The target is human ENPP4, a cell-surface enzyme of the ectonucleotide pyrophosphatase/phosphodiesterase family. The site in question combines a cluster of aromatic side chains, an acidic loop and a helical stretch rich in lysine and arginine. The binder is a nanobody.

Target sequence: LPPKLLLVSFDGFRADYLKNYEFPHLQNFIKEGVLVEHVKNVFITKTFPNHYSIVTGLYEESHGIVANSMYDAVTKKHFSDSNDKDPFWWNEAVPIWVTNQLQENRSSAAAMWPGTDVPIHDTISSYFMNYNSSVSFEERLNNITMWLNNSNPPVTFATLYWEEPDASGHKYGPEDKENMSRVLKKIDDLIGDLVQRLKMLGLWENLNVIITSDHGMTQCSQDRLINLDSCIDHSYYTLIDLSPVAAILPKINRTEVYNKLKNCSPHMNVYLKEDIPNRFYYQHNDRIQPIILVADEGWTIVLNESSQKLGDHGYDNSLPSMHPFLAAHGPAFHKGYKHSTINIVDIYPMMCHILGLKPHPNNGTFGHTKCLLVDQWCI

Starting nanobody: EVQLVESGGGLVQPGGSLRLSCAASGFTFDDYAMSWVRQAPGKGLEWVADIKQDGSEKDYVDSVKGRFTISRDNAKKSLYLQMNSLRAEDTAVYYCARDSYDILTGWSFDYRGQGTLVTVSS

Residues are numbered sequentially along each chain, not by an antibody scheme. Every structure and binding outcome here comes from prediction, not measurement.

At the start, the binder's CDR3 loop sets Ile103 and Leu104 against the target's Phe48, while its Asp50 and Asp99 form salt bridges with target Lys171. Each variant is built on the best design so far, the current lead, and compared with it.

The first variant combines Y101R, I103L and L104S. Tyr101 hydrogen-bonds to the target's Tyr161 and Asp166, Ile103 rests against its Phe48, Tyr131 and Tyr161, and Leu104 covers its Phe48, Asn68 and Phe79 through Asp81. This variant is predicted to keep its affinity, and the lead stands. Leu103 preserves the isoleucine's contacts, while Arg101 and Ser104 give up most of theirs. The binder shifts and finds new contacts elsewhere, which may compensate.

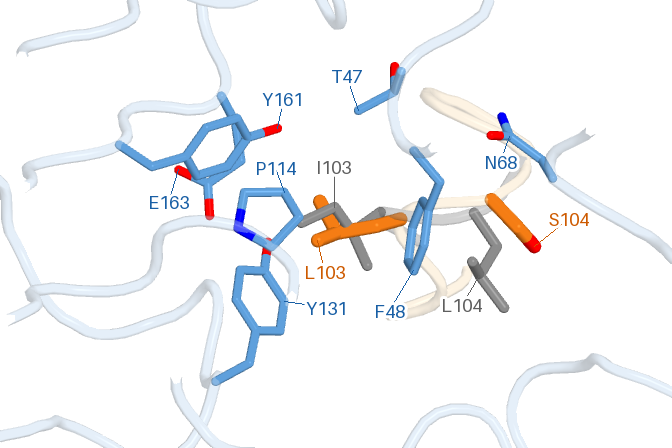
I103L and L104S near target Phe48, Asn68, Tyr131 and Tyr161, with old side chains gray, new ones orange and target residues blue. Only one of the repeated predictions is pictured each time, with dashes for its possible hydrogen bonds; the text follows the consensus of the predictions, so the two can differ.

Next come R98K, D99E, I103W and W107Y, all in CDR3. Arg98 has no stable partner, Asp99 pairs with target Lys171, Ile103 sits in the aromatic cluster, and Trp107 touches target Ala167, His170, Lys171 and Lys309. The predicted effect is a tighter hold, making this the current lead. Trp103 additionally reaches the target's Met112, Trp113 and Pro114, Glu99 keeps the salt bridge, and Tyr107 retains target His170 and Lys171. A better-filled hydrophobic pocket is plausible, though this variant cannot separate the four mutations.

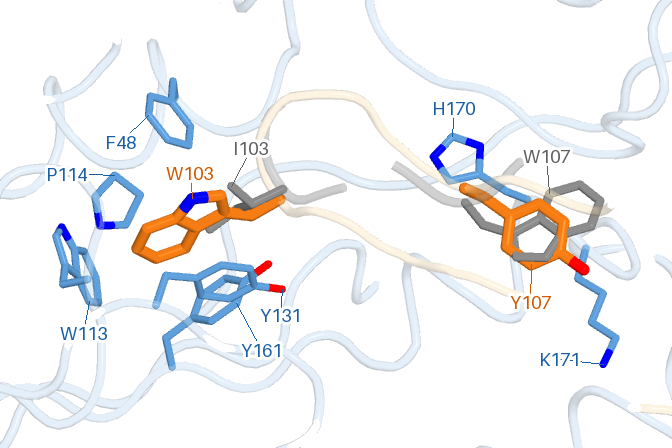
I103W and W107Y with target Phe48, Trp113, Pro114, His170 and Lys171.

K52Y and D59Y, both in CDR2, are then paired with W103I. Lys52 makes no lasting contact, Asp59 forms salt bridges with target Arg182 and Lys186, and Trp103 fills the pocket. Relative to the current lead, predicted binding deteriorates. Tyr52 finds no partner and Tyr59 lies against target Tyr172, Asn179 and Arg182, while Ile103 lets go of target Met112 through Pro114. Either the emptier pocket or the lost salt bridges could be responsible.

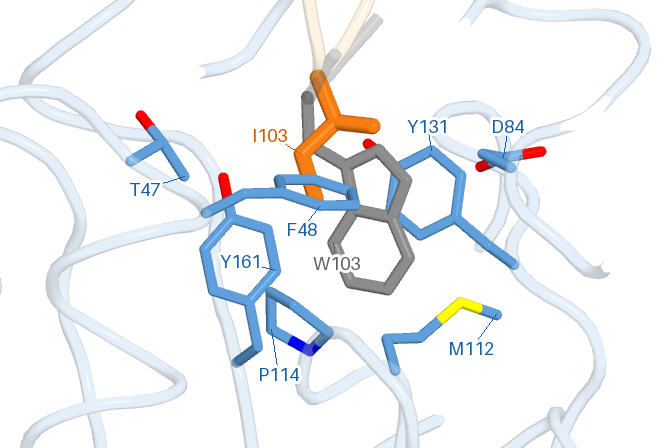
W103I among target Phe48, Met112, Pro114, Tyr131 and Tyr161.

Another variant makes W103I alone, replacing the ring that spans the target's pocket from Phe48 to Pro114. My read of the prediction is a large loss in affinity. The binder no longer settles into a reliable position, so its contacts cannot be described. A small branched side chain probably cannot supply the broad surface that tryptophan gives this lead.

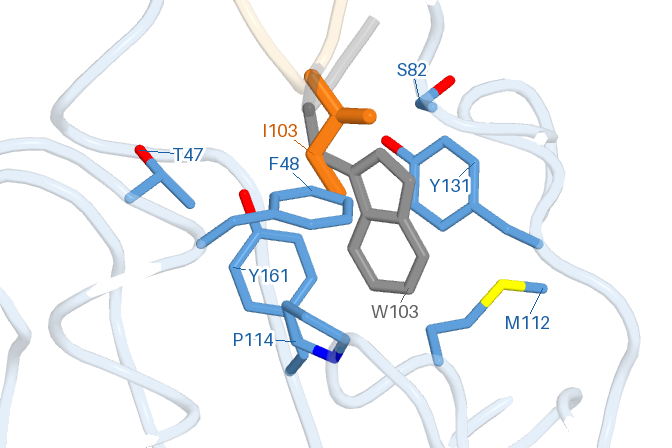
W103I with target Thr47, Phe48, Met112, Pro114 and Tyr161.

L104H and Y111S change a leucine lying between target Phe48, Phe79 and the acidic loop, and a tyrosine that only grazes target Gln308. The variant is predicted to lose affinity. His104 keeps most of the leucine's neighbors and Ser111 has none, while the binder's Tyr101 loses its hydrogen bond to target Asp166. The rigid histidine may nudge CDR3 out of place, but its role is not isolated.

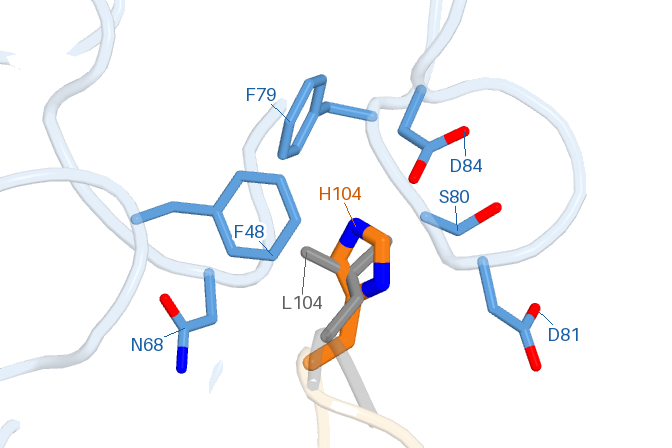
L104H beside target Phe48, Asn68, Phe79, Asp81 and Asp84.

K52Y and D59Y now appear by themselves, replacing the unengaged Lys52 and the aspartate paired with target Arg182 and Lys186. The modelled hold is tighter, and both mutations join the lead. Tyr52 stays free, but Tyr59 spreads over target Tyr172, Asn179, Arg182 and Val183, and the binder's Glu57 picks up a salt bridge to that arginine. The binder seems to gain packing while keeping a charge pair. This also points to W103I as the liability in the earlier triple.

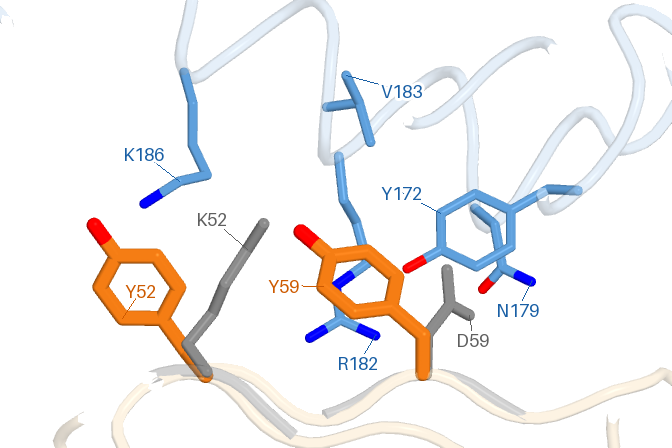
D59Y and K52Y near target Tyr172, Asn179, Arg182 and Val183, with the old binder laid onto the new pose.

W103Y and L104K alter the pocket tryptophan and the leucine beside the acidic loop, both of which touch target Phe48. Compared with the current lead, computed binding weakens. Tyr103 gains a hydrogen bond to the target's Lys85 but no longer reaches its Met112 or Trp113, and Lys104 forms salt bridges with its Asp81 and Asp84. The new polar contacts apparently do not repay the lost hydrophobic packing.

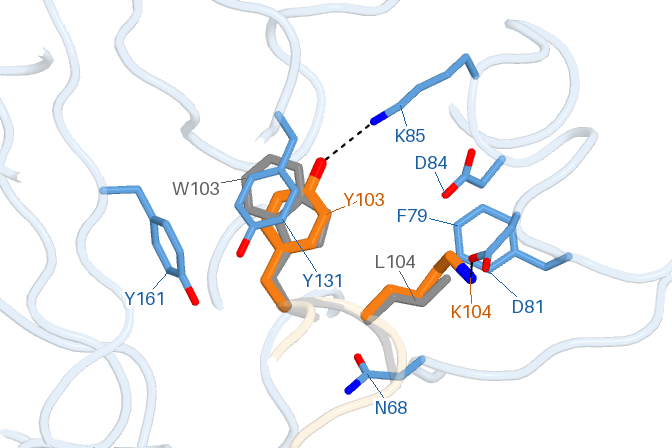
W103Y and L104K with target Asp81, Asp84, Lys85, Tyr131 and Tyr161.

W103I is next combined with S108E, changing the pocket residue and a CDR3 serine with no regular contact. The prediction reads as a large drop in affinity. Ile103 again misses target Met112 through Pro114, Glu108 finds no partner, and the binder's Glu57 loses its bridge to target Arg182. Given the result for W103I alone, the pocket is the likelier cause, although Glu108 may contribute.

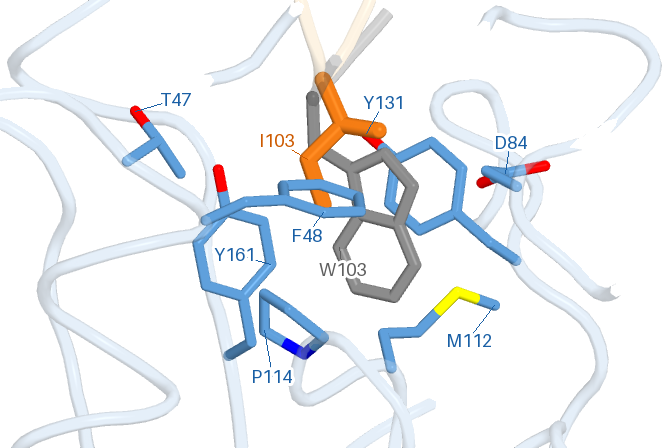
W103I surrounded by target Phe48, Asp84, Met112, Pro114 and Tyr131.

The following variant carries Y52W, L104Q and Y107F. Tyr52 is unengaged, Leu104 lies along target Phe48, Asn68 and the acidic loop, and Tyr107 leans on target Lys171. It gains predicted affinity and becomes the current lead. Trp52 hydrogen-bonds to the target's Tyr172 and touches its Lys186, while Phe107 covers its His170 and Lys171. Gln104 keeps much of the leucine's packing and adds hydrogen bonds to the target backbone at Asn68 and Ser80. An amide on a flexible stem plausibly suits that partly polar surface, but any of the three could drive the gain.

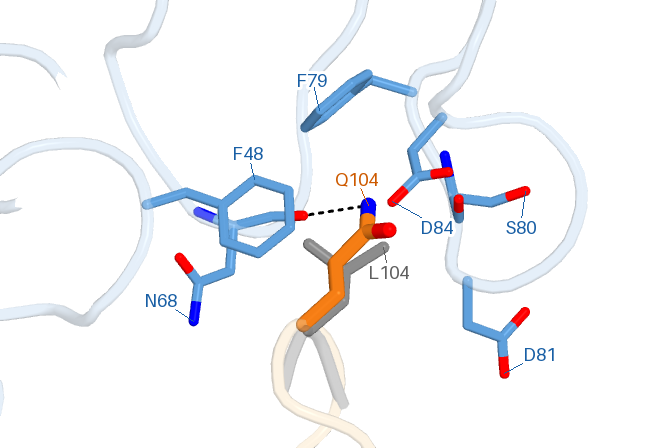
L104Q alongside target Phe48, Asn68, Phe79 and Ser80.

D54S and D102N each remove a negative charge. Asp54 in CDR2 has no lasting contact, and Asp102 in CDR3 just brushes target Asp81 and Tyr131. The predicted hold is neither tighter nor looser, so the lead stays. Ser54 and Asn102 remain as peripheral as the aspartates were, which probably explains why so little changes.

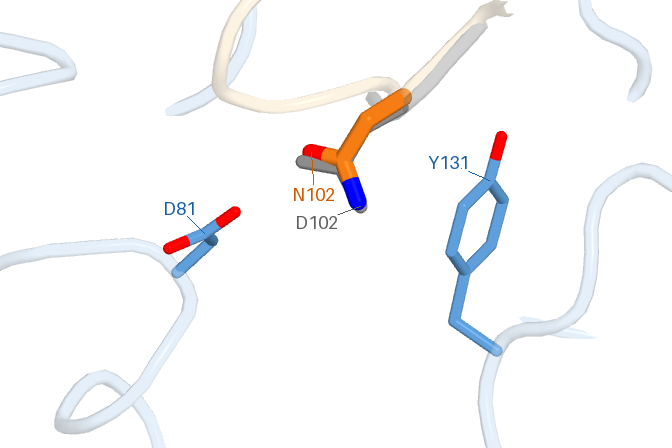
D102N near target Asp81 and Tyr131.

D102N on its own changes only the aspartate skimming target Asp81 and Tyr131. Against the current lead, modelled binding is essentially unchanged. The asparagine makes the same glancing contacts, suggesting that any repulsion between the binder's Asp102 and the target's Asp81 costs little in this setting.

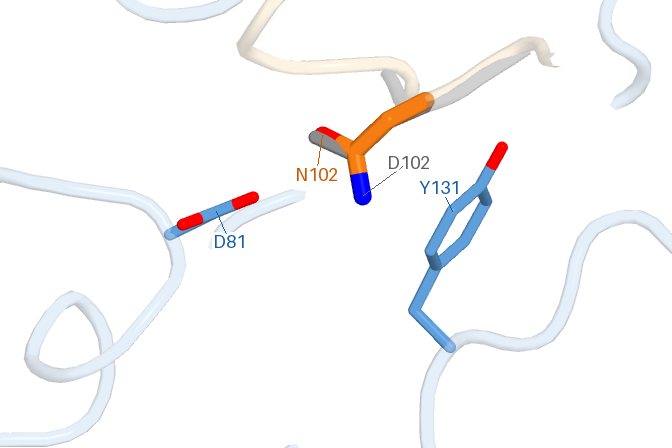
The single mutation D102N with target Asp81 and Tyr131.

D102N then comes with Q104K and Y111H. Asp102 sits at the rim, Gln104 hydrogen-bonds to the target backbone at Asn68 and Ser80, and Tyr111 has no steady partner. My read is that the prediction shows no real difference. Lys104 trades the glutamine's side-chain hydrogen bonds for salt bridges to target Asp81 and Asp84, perhaps an even exchange, while Asn102 and His111 add no contacts.

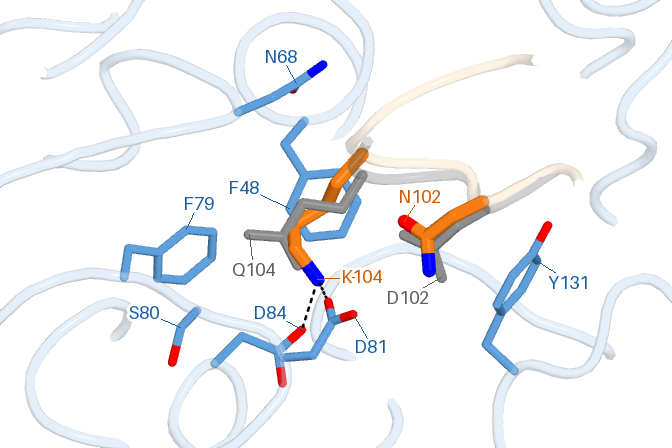
Q104K and D102N with target Phe48, Asn68, Asp81, Asp84 and Tyr131.

K98R and T105R put two arginines into CDR3. Lys98 does not engage the target, and Thr105 rests on target Asp81. This variant is expected to keep its affinity, leaving the lead in place. Arg98 stays out of contact, and Arg105 hydrogen-bonds to the backbone of target Ser80 without forming a salt bridge. One modest contact seems to replace another.

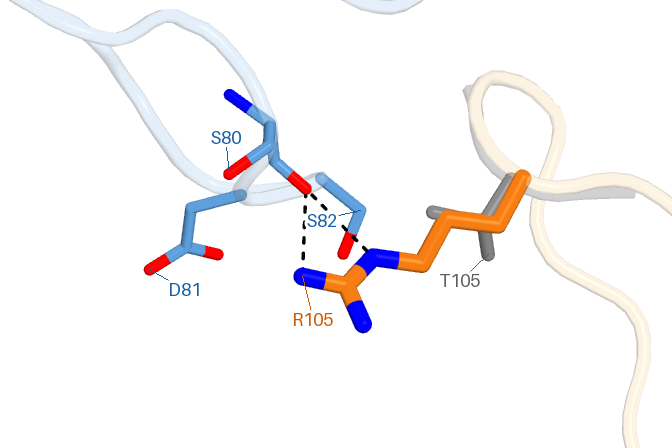
T105R beside target Ser80, Asp81 and Ser82.

K98R, D102N and T105R are now made together, changing the unengaged Lys98 and two residues that border target Asp81. The computed hold tightens, and all three enter the lead. Arg105 now forms a salt bridge with target Asp81, while Arg98 and Asn102 gain no contacts. Neither D102N nor the arginine pair helps separately, so the gain seems to need the combination. Removing the binder's nearby negative charge may free Arg105 to pair with the target.

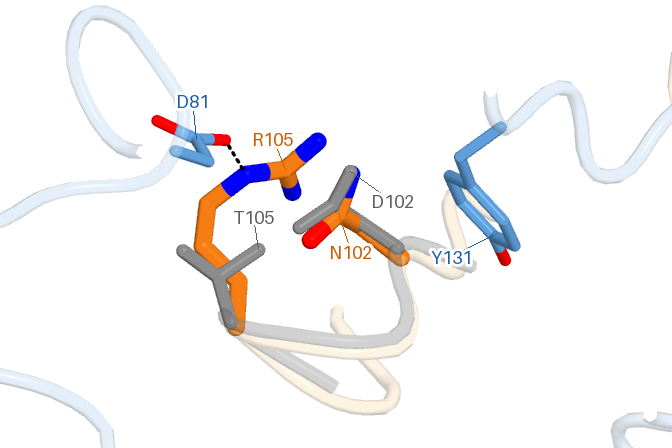
T105R and D102N with target Asp81 and Tyr131.

R105H replaces the arginine that pairs with target Asp81. Relative to the current lead, predicted binding holds steady, and arginine is retained. His105 lies against target Ser80 and hydrogen-bonds to its backbone, while the binder's Gln104 picks up target Ser82. These contacts may offset the lost salt bridge, which is evidently replaceable and may not fully explain the preceding gain.

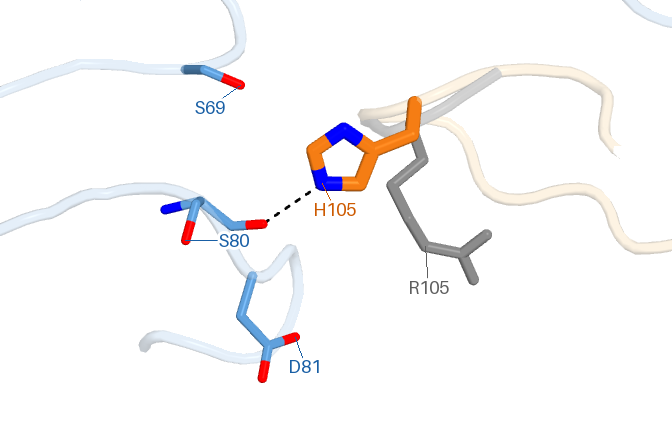
R105H near target Ser69, Ser80 and Asp81.

D50L and W103Y touch both CDR2 and CDR3. Asp50 has a salt bridge to the target's Lys171 and a hydrogen bond to its Tyr172, and Trp103 occupies the pocket. I read this prediction as a large loss in affinity. No dependable bound arrangement emerges. Leucine can make neither of the aspartate's polar contacts, and tyrosine covered less of the pocket earlier, so both mutations may contribute.

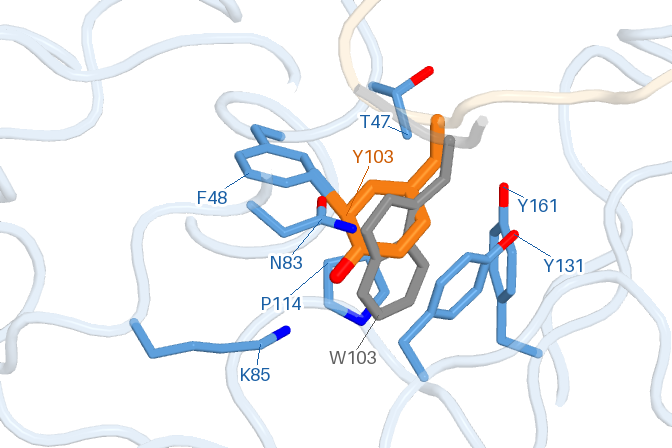
W103Y among target Phe48, Lys85, Pro114, Tyr131 and Tyr161.

D54S, S108H and Y111H alter one CDR2 and two CDR3 residues, none in lasting contact with the target. The variant keeps about the same predicted affinity and is not carried forward. The replacements find no partners either, so these positions probably have little say in binding here.

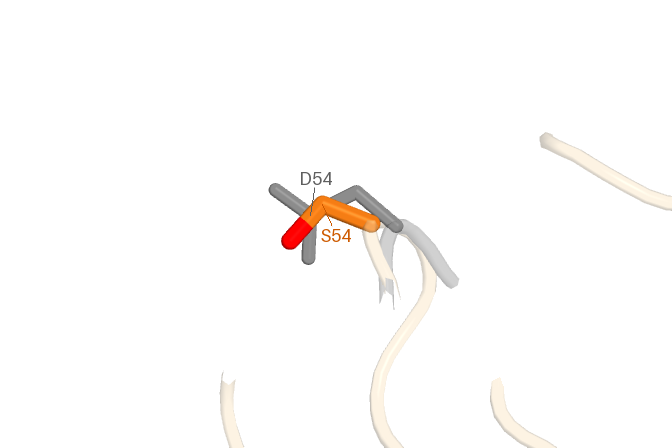
D54S, with no target residue close enough to be drawn.

D54S and Y111H are also combined with F109Y. Of the three original residues only Phe109 touches the target, at Gln308. The modelled hold is about as tight as before, and the lead stands. Tyr109 rests on the same glutamine, suggesting that the ring provides the contact and the added hydroxyl contributes little.

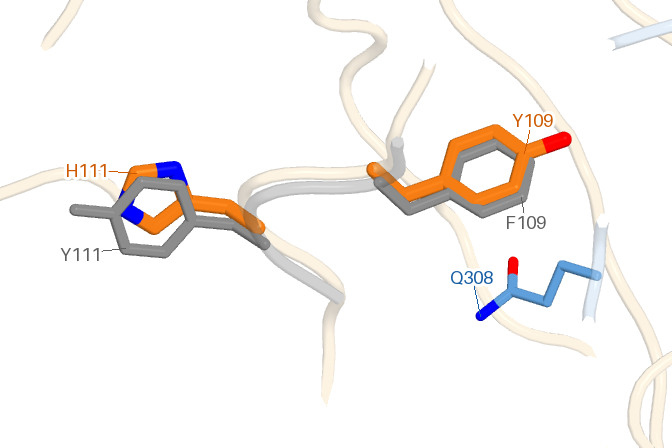
F109Y and Y111H with target Gln308.

The best design overall is therefore the lead produced by K98R, D102N and T105R. It is predicted to bind far better than the starting nanobody, with a confidently modelled interface. Position 98 is back to its original arginine, so the net mutations are K52W, D59Y, D99E, D102N, I103W, L104Q, T105R and W107F.

Final nanobody: EVQLVESGGGLVQPGGSLRLSCAASGFTFDDYAMSWVRQAPGKGLEWVADIWQDGSEKYYVDSVKGRFTISRDNAKKSLYLQMNSLRAEDTAVYYCARESYNWQRGFSFDYRGQGTLVTVSS

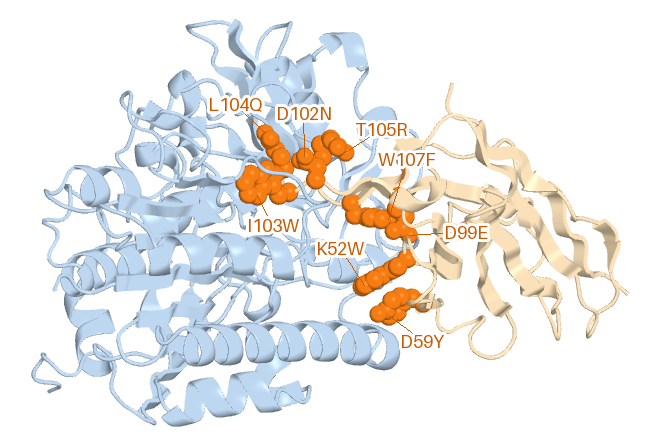
The whole final complex, with the target pale blue, the binder pale orange and side chains that differ from the start as orange spheres.

What the predictions favor most clearly is tryptophan at binder position 103, filling the target pocket formed by Phe48, Met112, Trp113, Pro114, Tyr131 and Tyr161. Next door, position 104 does well with a side chain that can both pack against target Phe48 and Phe79 and make polar contacts with the acidic loop. Glutamine does this in the best design, and lysine looks comparable when Trp103 is present. Arginine or histidine suits position 105, alongside a neutral asparagine at 102.

On the target's helical stretch, the predictions favor acids at binder positions 50 and 99 to pair with Lys171, plus an aromatic ring at 107 to lie against it. Aromatics at 52 and 59 cover the surface around target Tyr172, while the binder's Glu57 pairs with target Arg182 and Lys186. Most of these preferences come from grouped mutations, so they are less certain than the one at 103.

The main thing to avoid is shrinking Trp103, since every variant that does so is predicted to bind worse, even when it adds salt bridges. A hydrophobic residue at 50 and histidine at 104 are also suspect, though neither is tested alone. Mutations at the binder's outlying positions 54, 108 and 111 bring no predicted gain.